The target is the flagellar protein FlgN from Methanomicrobiales.

Target sequence: MNTDATVKKIQNLEIMIASLTELLDVQEIVVGEQSELIEQDKASLKESNDRFLSFIKEATMRFKNPLVVIEENLASVVNDIERDEFESRNAALLLKVQIKNLEQIRLNIIELNKAIIEHSGEMSEVSKKFLME

Starting binder sequence: QSLLQALANLAPESDILETIATLAGILALFIGSGLPDDAAEEHYREFRKVSAVADDEDKFAKALAKFAKKARRIVLRNIRRERRERGS

Backbone model:
């Protein structure tokens, strides 16, 4: 793997992690809106959605800190590239730490997949169909 | 250990790309689960474009970034629509 291919992989990884963080931000908007709607309509529909919403909140908290750390470190490497300050030894050290953070995320996903299946009865039919794909 | 060796270890660890794709799918599900059926269908159609290129890193990175932006637009449009319907 040459230096140009290495830089491309780092850039792609940063884009992908930043995109996950953006999806996390979008999911937090959805949770905030649903929480507000539940408070307004508490007598009518609250019980049907409270348990699933609580599961989503708990699950996403496990990813937030690791993703922020990974994104910040990858963005630092990308910034060094853009300023012609890229140093391959420092980048390799930072990436080794981020690989460990990604391994922890993978372990958390294994447990999360089991919990998603257990909560699947609380999903809409549209979402159940997507899950089964 | 050289940078090339460290990144060769990253490359053979296809688990990283699969981990990202799996988490993206989970977040797509969580987002879609908070949308009414019509918005959720649109949102899931956009995600299917990402999964269609999951084996090509360059295409996947670009598709995922585009999907994240579309997911935000779909959610905000839906919130604005629902607030107008409740905004008495």
């Amino acid at each position: 793997m040459n230096t140009d291919a290495t830089v491309k992989k780092i850039q792609n990884l940063e884009i992908m992690i930043a995109s996950l963080t953006e999806l996390l931000d979008v999911q937090e908007i959805v949770v905030g809106e649903q929480s507000e709607l539940i408070e307004q309509d508490k007598a009518s529909l609250k019980e049907s959605n409270d348990r699933f919403l609580s599961f989503i909140k708990e699950a996403t908290m496990r990813f937030k800190n690791p993703l922020v750390v990974i994104e910040e470190n990858l963005a630092s490497v990308v910034n060094d590239i853009e300023r012609d300050e890229f140093e391959s030894r420092n980048a390799a050290l930072l990436l080794k730490v981020q690989i460990k953070n990604l391994e922890q995320i993978r372990l958390n996903i294994i447990e999360l997949n089991k919990a998603i299946i257990e909560h699947s009865g609380e999903m809409s039919e549209v979402s159940k169909k997507f899950l089964m794909e | 250990q050289s940078l090339l060796q460290a990144l060769a270890n990253l490359a053979p660890e296809s688990d990283i790309l699969e981990t990202i794709a799996t988490l993206a799918g989970i977040l797509a599900l969580f987002i879609g689960s908070g949308l009414p059926d019509d918005a959720a269908e649109e949102h899931y159609r956009e995600f299917r474009k990402v999964s269609a290129v999951a084996d090509d890193e360059d295409k996947f990175a670009k598709a995922l970034a585009k999907f994240a932006k579309k997911a935000r637009r779909i959610v905000l449009r839906n919130i604005r629509r629902e607030r107008r319907e409740r905004g008495s």

All structures and binding outcomes here are a computer model's predictions, not measurements.

What happens when binder aspartate 58, in helix 4, is mutated to asparagine?

Result: Computed binding holds level, and the starting design remains the parent. Either side chain hydrogen-bonds to the target's Asn12, so this contact does not appear to need a negative charge.

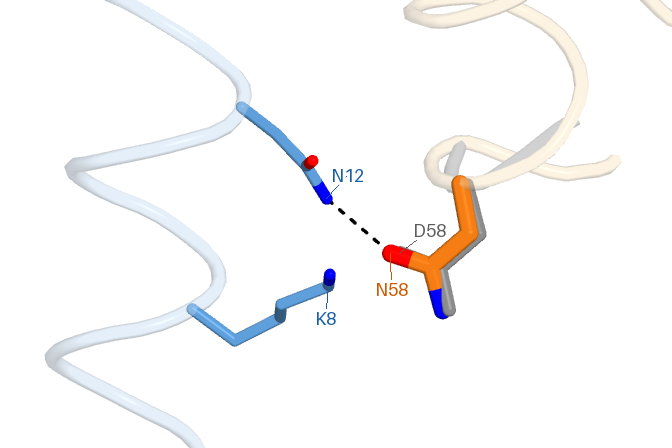
Aspartate 58 to asparagine, with the old side chain in gray, the new one in orange, and target Lys8 and Asn12 in blue. Throughout, dashed lines are the polar contacts of just the one model drawn; a bond that most other predictions lack is treated as absent in the text.

How does the binder fare with glycine 32 to serine in helix 2 and alanine 71 to phenylalanine in helix 4?

Result: The modelled interface deteriorates sharply, and the parent stays. The small original residues only graze the target. Ser32 now hydrogen-bonds to target Ser127 and meets Phe130, while Phe71 rests on target Val26. However, binder Ser33 loses its own bond to Ser127, and binder Ile31 leaves target Leu23. The added bulk may disturb a close fit, though neither mutation can be blamed alone.

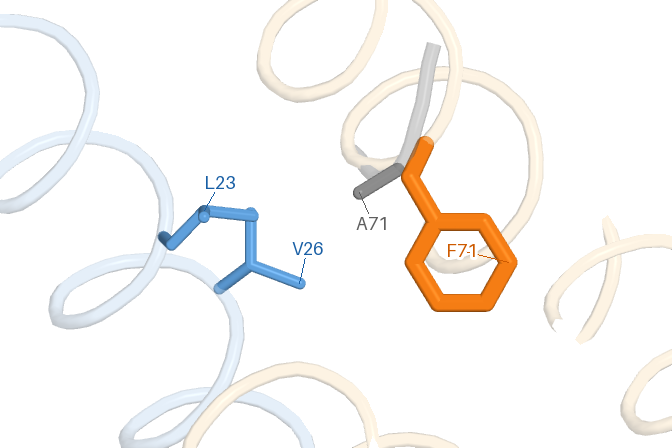
Alanine 71 to phenylalanine, beside target Leu23 and Val26.

What does leucine 23 to valine do in the binder's helix 2?

Result: The mutant ties with the parent and is not kept. Both side chains touch the target's Leu20 and Phe63, and valine trades target Leu67 for Ile109. This nonpolar patch seems to accept either shape.

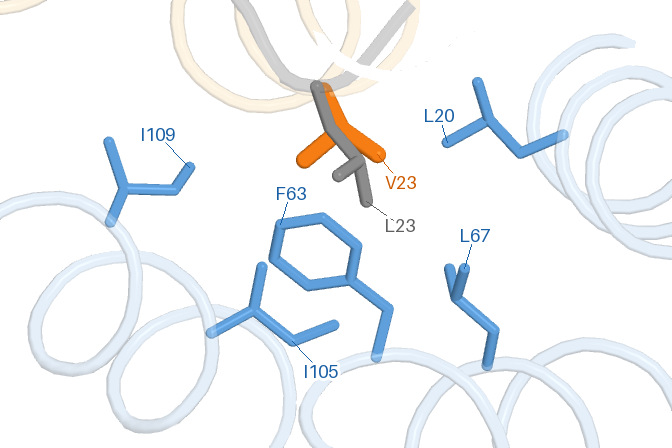
Leucine 23 to valine, among target Leu20, Phe63, Leu67, Ile105 and Ile109.

What follows from glutamate 82 to histidine, in the binder's helix 4?

Result: Computed binding is essentially unchanged, so the parent stands. Glu82 lies near the target's Glu33, another negative charge, whereas histidine has no lasting partner. Removing the apparent repulsion brings no evident benefit.

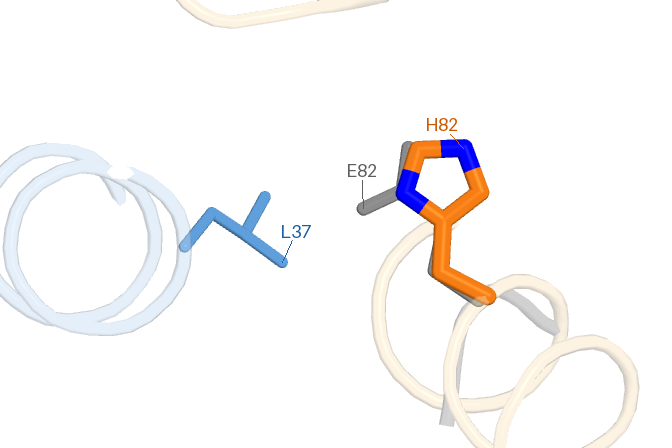
Glutamate 82 to histidine, shown with target Leu37.

How does glutamate 13 to aspartate, in a binder loop, compare?

Result: The two designs are equivalent by the score, and Glu13 stays. Neither acid holds a contact with the target, which may be why shortening the side chain matters so little.

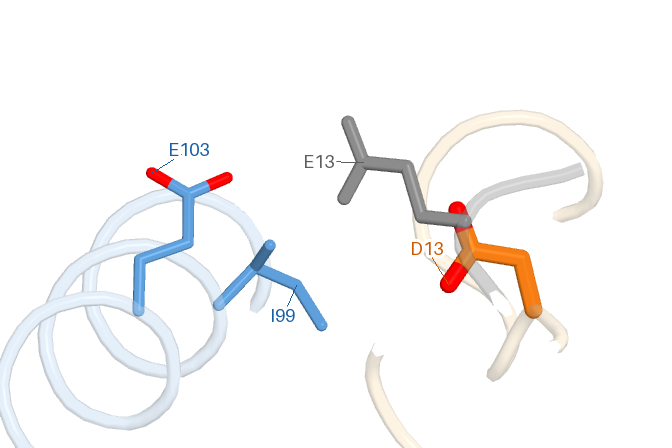
Glutamate 13 to aspartate, shown with target Ile99 and Glu103.

What if the binder takes isoleucine 26 to aspartate in helix 2 and lysine 69 to asparagine in helix 4?

Result: Computed binding goes down, and both mutations are dropped. Ile26 nestles against the target's Ile109, Leu112 and Ile116; aspartate exchanges these for a hydrogen bond to target Asn113. Binder Leu23 and Phe30 also lose some packing. Position 69 only brushes target Glu22 in either form, so a charge amid nonpolar side chains is the likelier cause, although it is not tested alone.

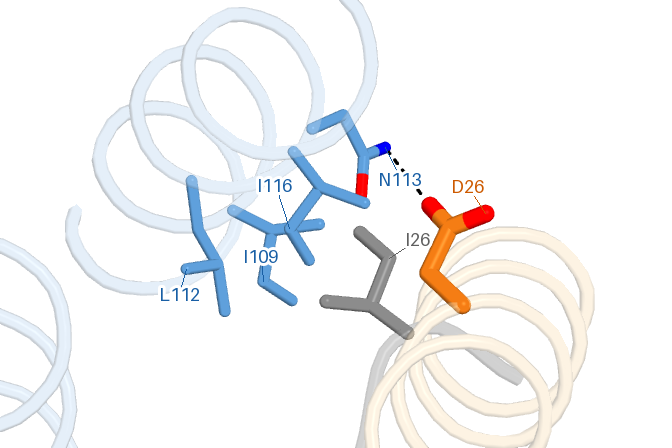
Isoleucine 26 to aspartate, facing target Ile109, Leu112, Asn113 and Ile116.

What is the effect of leucine 10 to valine, in a binder loop?

Result: The modelled interface is about as good as before, and the parent is retained. Valine settles against the target's Ile99, which leucine hardly reaches, but the closer contact gives no advantage.

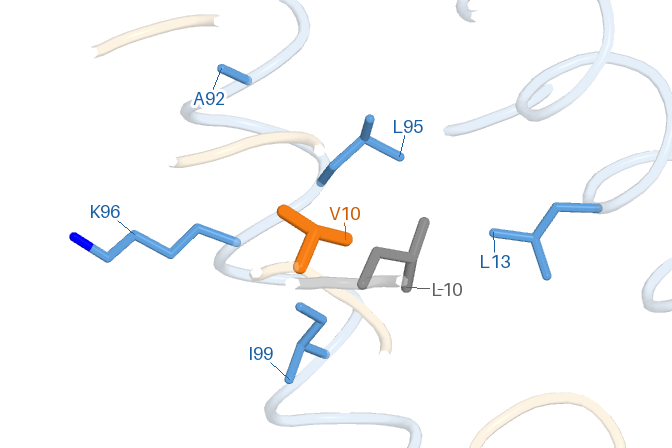
Leucine 10 to valine, with target Leu13, Ala92, Leu95, Lys96 and Ile99.

What comes of pairing leucine 3 to lysine in binder helix 1 with isoleucine 20 to tryptophan in helix 2?

Result: This mutant is inferior by the score and is set aside. Leu3 skims target Ser88 and Ala92, while lysine brings its positive charge near target Arg89. Ile20 lies on the target's Met16, Ile17 and Leu20; tryptophan gives up Met16 and adds Leu13, Leu102 and Ile105. Nearby, binder Ile16, Thr19 and Leu23 lose contacts. Charge repulsion, crowding by the large ring, or both could be responsible.

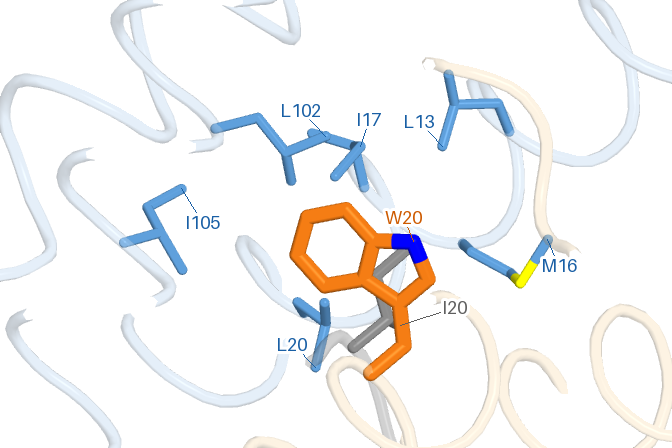
Isoleucine 20 to tryptophan, among target Leu13, Met16, Ile17, Leu20, Leu102 and Ile105.

How does the binder respond to isoleucine 26 to valine in helix 2?

Result: Computed binding stays about the same, and so Ile26 remains. Valine keeps target Ile116 but lets go of Ile109 and Leu112. Elsewhere, binder Phe30 loses Ile116, while binder Ser2 and Leu3 reach target Met132 and Leu131. A smaller side chain seems tolerable here when it is still nonpolar.

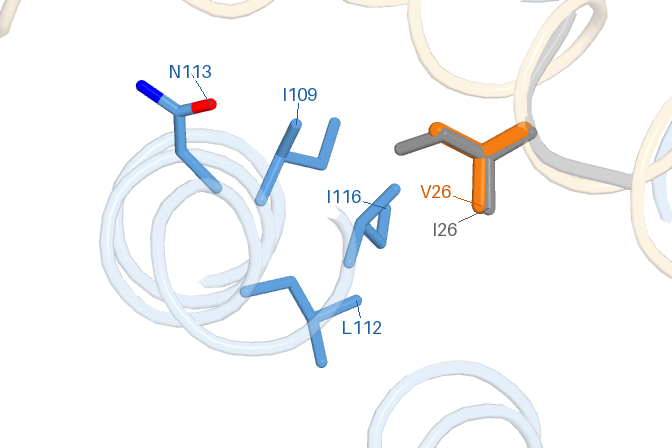
Isoleucine 26 to valine, facing target Ile109, Leu112, Asn113 and Ile116.

What about glutamate 57 to tyrosine, in the binder's helix 4?

Result: The score does not separate this mutant from the parent, which stays. Glutamate forms a salt bridge with target Lys9 and touches Asn12. Tyrosine instead hydrogen-bonds to the Lys9 backbone and lies along the target's Lys9, Asn12 and Met16, perhaps making up for the lost charge pair.

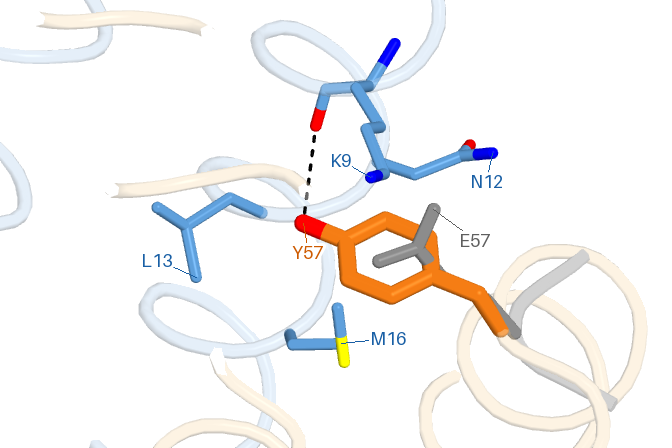
Glutamate 57 to tyrosine, beside target Lys9, Asn12, Leu13 and Met16.

What happens with glycine 25 to asparagine, in the binder's helix 2?

Result: Computed binding goes up, and this mutant becomes the parent. Glycine, lacking a side chain, scarcely meets the target's Phe130, whereas asparagine rests against it and plausibly fills a gap beside the ring. Binder Ala11 also gains a contact with target Lys9, and binder Arg86 a salt bridge with target Glu33.

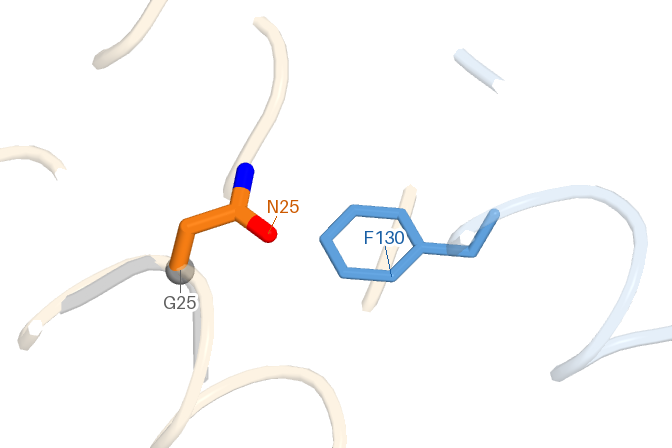
Glycine 25 to asparagine, next to target Phe130.

How do glutamate 41 to methionine in binder helix 3 and arginine 72 to histidine in helix 4 fare together?

Result: The modelled interface deteriorates, and neither is kept. Position 41 touches target Val126 either way, and position 72 keeps target Val26. The arginine's salt bridge with target Glu22 becomes a hydrogen bond, however, and binder Leu27 loses target Leu24. Histidine is shorter and mostly uncharged, which could explain the decline, but the methionine may contribute.

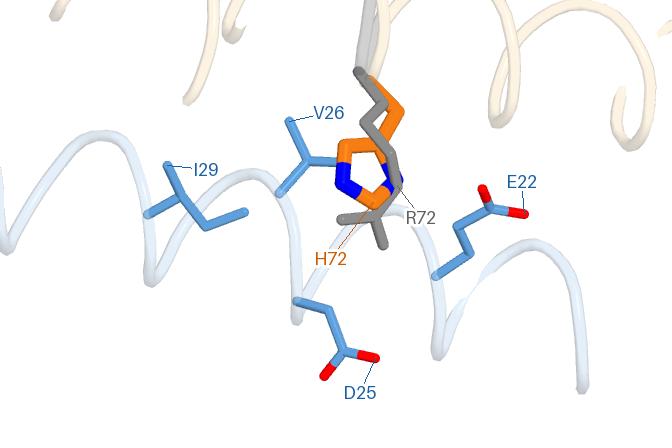
Arginine 72 to histidine, with target Glu22, Asp25, Val26 and Ile29.

What do leucine 4 to alanine in binder helix 1 and aspartate 15 to threonine in a loop do?

Result: The mutant is superior by the score, and both mutations pass into the parent. Leu4 has only glancing contact with target Met1 and Thr6. Ala4 sits at the other end of the target's sequence, against Leu131 and Met132, with a hydrogen bond between its backbone and that of Leu131. Binder Ala11 leaves target Lys9, and position 15 still only grazes target Arg106. A repositioned helix 1 may account for the gain, but the credit belongs to the pair.

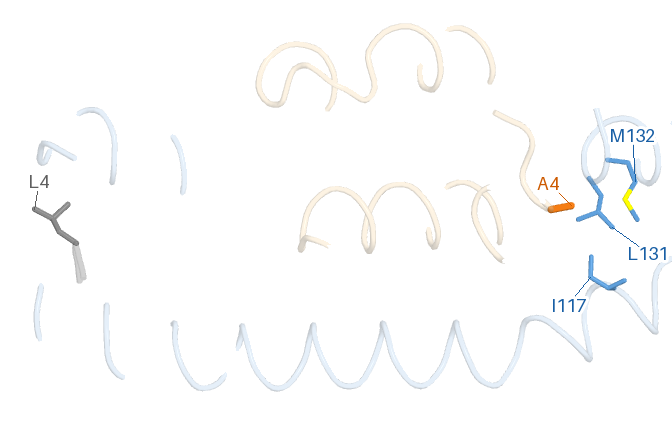
Leucine 4 to alanine, with the old binder laid onto the new pose near target Ile117, Leu131 and Met132.

What is the outcome of serine 2 to arginine, near the binder's amino terminus?

Result: Computed binding falls, so Ser2 stays. Serine tucks against the target's Met132 and Glu133, while arginine finds no stable partner, despite a charge that could complement Glu133. The backbone of binder Gly34 also loses its hydrogen bond to target Gln34. The long side chain may fit poorly here.

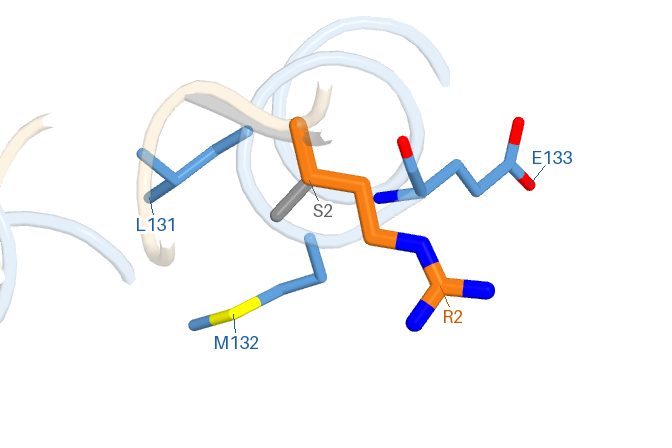
Serine 2 to arginine, with target Leu131, Met132 and Glu133.

How does leucine 76 to lysine, in the binder's helix 4, turn out?

Result: The modelled interface improves, making this mutant the parent. Leu76 touches target Ile29 in the starting design, but in this comparison neither leucine nor lysine has a persistent contact, so direct contacts do not explain the gain. Binder Arg72 adds a salt bridge to target Asp25, suggesting an indirect effect along this acidic stretch.

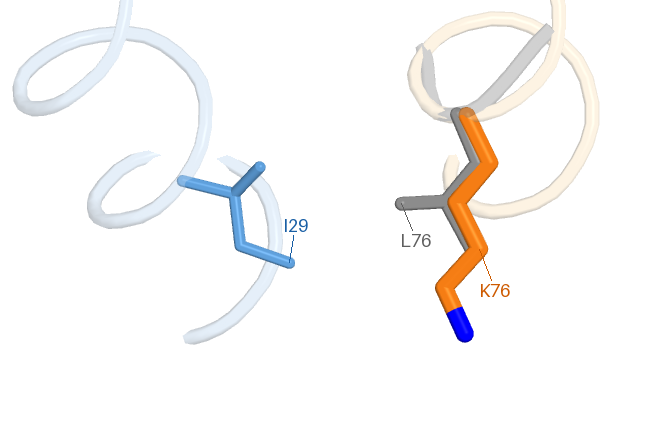
Leucine 76 to lysine, shown with target Ile29.

What if binder helix 2 carries both threonine 19 to tryptophan and isoleucine 31 to methionine?

Result: Computed binding drops steeply, and the parent is unchanged. Thr19 hydrogen-bonds to target Arg106. Tryptophan loses that bond and spreads over the target's Arg106, Ile109 and Ile110, the very residues that binder Leu10 now releases. Met31 keeps the isoleucine's contacts with target Leu23, Val26 and Gln27, adding a backbone hydrogen bond to Gln27. Displacement of the loop by tryptophan is a plausible cause, though the mutations are not separated.

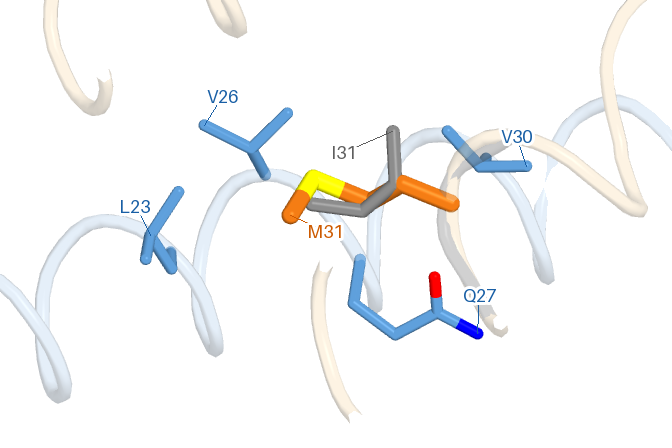
Isoleucine 31 to methionine, beside target Leu23, Val26, Gln27 and Val30.

What does tyrosine 44 to phenylalanine do in the binder's helix 3?

Result: By the score the mutant is inferior, and Tyr44 is retained. Both rings lie against the target's Val126, Ser127 and Phe130, but only tyrosine has the hydroxyl to hydrogen-bond with Ser127. That bond probably matters, although binder Ile16 also loses touch with target Ile99.

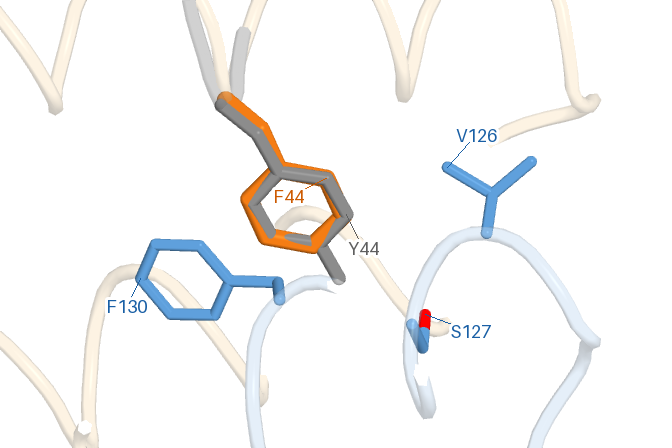
Tyrosine 44 to phenylalanine, with target Val126, Ser127 and Phe130.

How does the binder fare with alanine 4 to threonine in helix 1 and alanine 68 to asparagine in helix 4?

Result: The modelled interface deteriorates, and both alanines stay. Thr4 loses the alanine's packing and backbone bond with target Leu131 and merely brushes target Thr6. Binder Ser2 and Leu3 also leave that end of the target. Asn68 keeps the alanine's contacts with target Ser19, Glu22 and Leu23 and adds hydrogen bonding to Ser19. The shift of helix 1 may be the cost, but harm from Asn68 cannot be excluded.

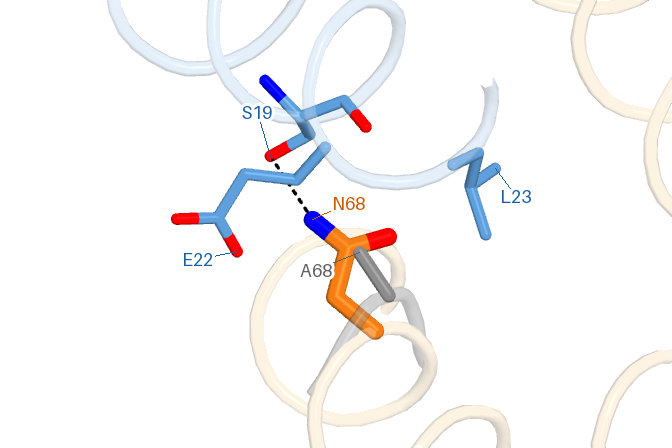
Alanine 68 to asparagine, beside target Ser19, Glu22 and Leu23.

The best design overall combines leucine 4 to alanine, aspartate 15 to threonine, glycine 25 to asparagine and leucine 76 to lysine. Its computed binding is far above that of the starting design, and its interface is predicted with confidence.

Best binder sequence: QSLAQALANLAPESTILETIATLANILALFIGSGLPDDAAEEHYREFRKVSAVADDEDKFAKALAKFAKKARRIVKRNIRRERRERGS

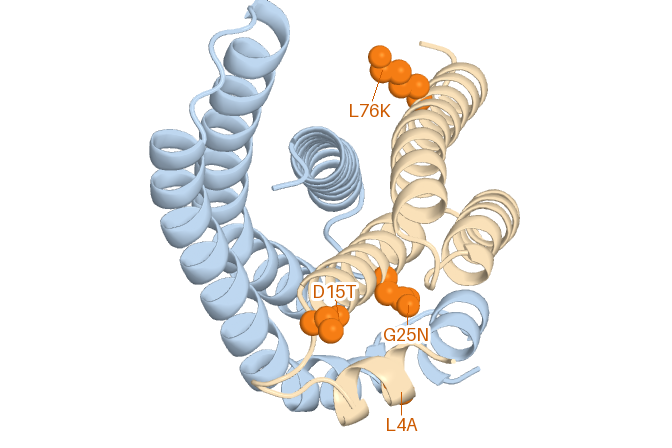
The whole final complex, with the target in pale blue, the binder in pale orange, and side chains that differ from the start as orange spheres.

What does this target want from a binder?

The predictions favor a nonpolar face on binder helix 2, where Ile20, Leu23, Ile26, Phe30 and Ile31 meet the target's helices; valine is tolerated at 23 or 26. Near target Ser127 and Phe130, they favor the hydroxyl-bearing ring of binder Tyr44 and asparagine over glycine at 25, although that asparagine's packing does not persist in the best design. Along helix 4, they favor Arg72 paired with target Glu22 and Asp25, and lysine over leucine at 76. Small residues at binder positions 2 and 4 suit the pose beside target Leu131 and Met132.

The predictions disfavor arginine at binder position 2 and phenylalanine at 44. With less certainty, since these mutations come in pairs, they also argue against a charge at 26, histidine at 72, and large aromatic rings at 19, 20 or 71, where new contacts come with losses elsewhere in the interface.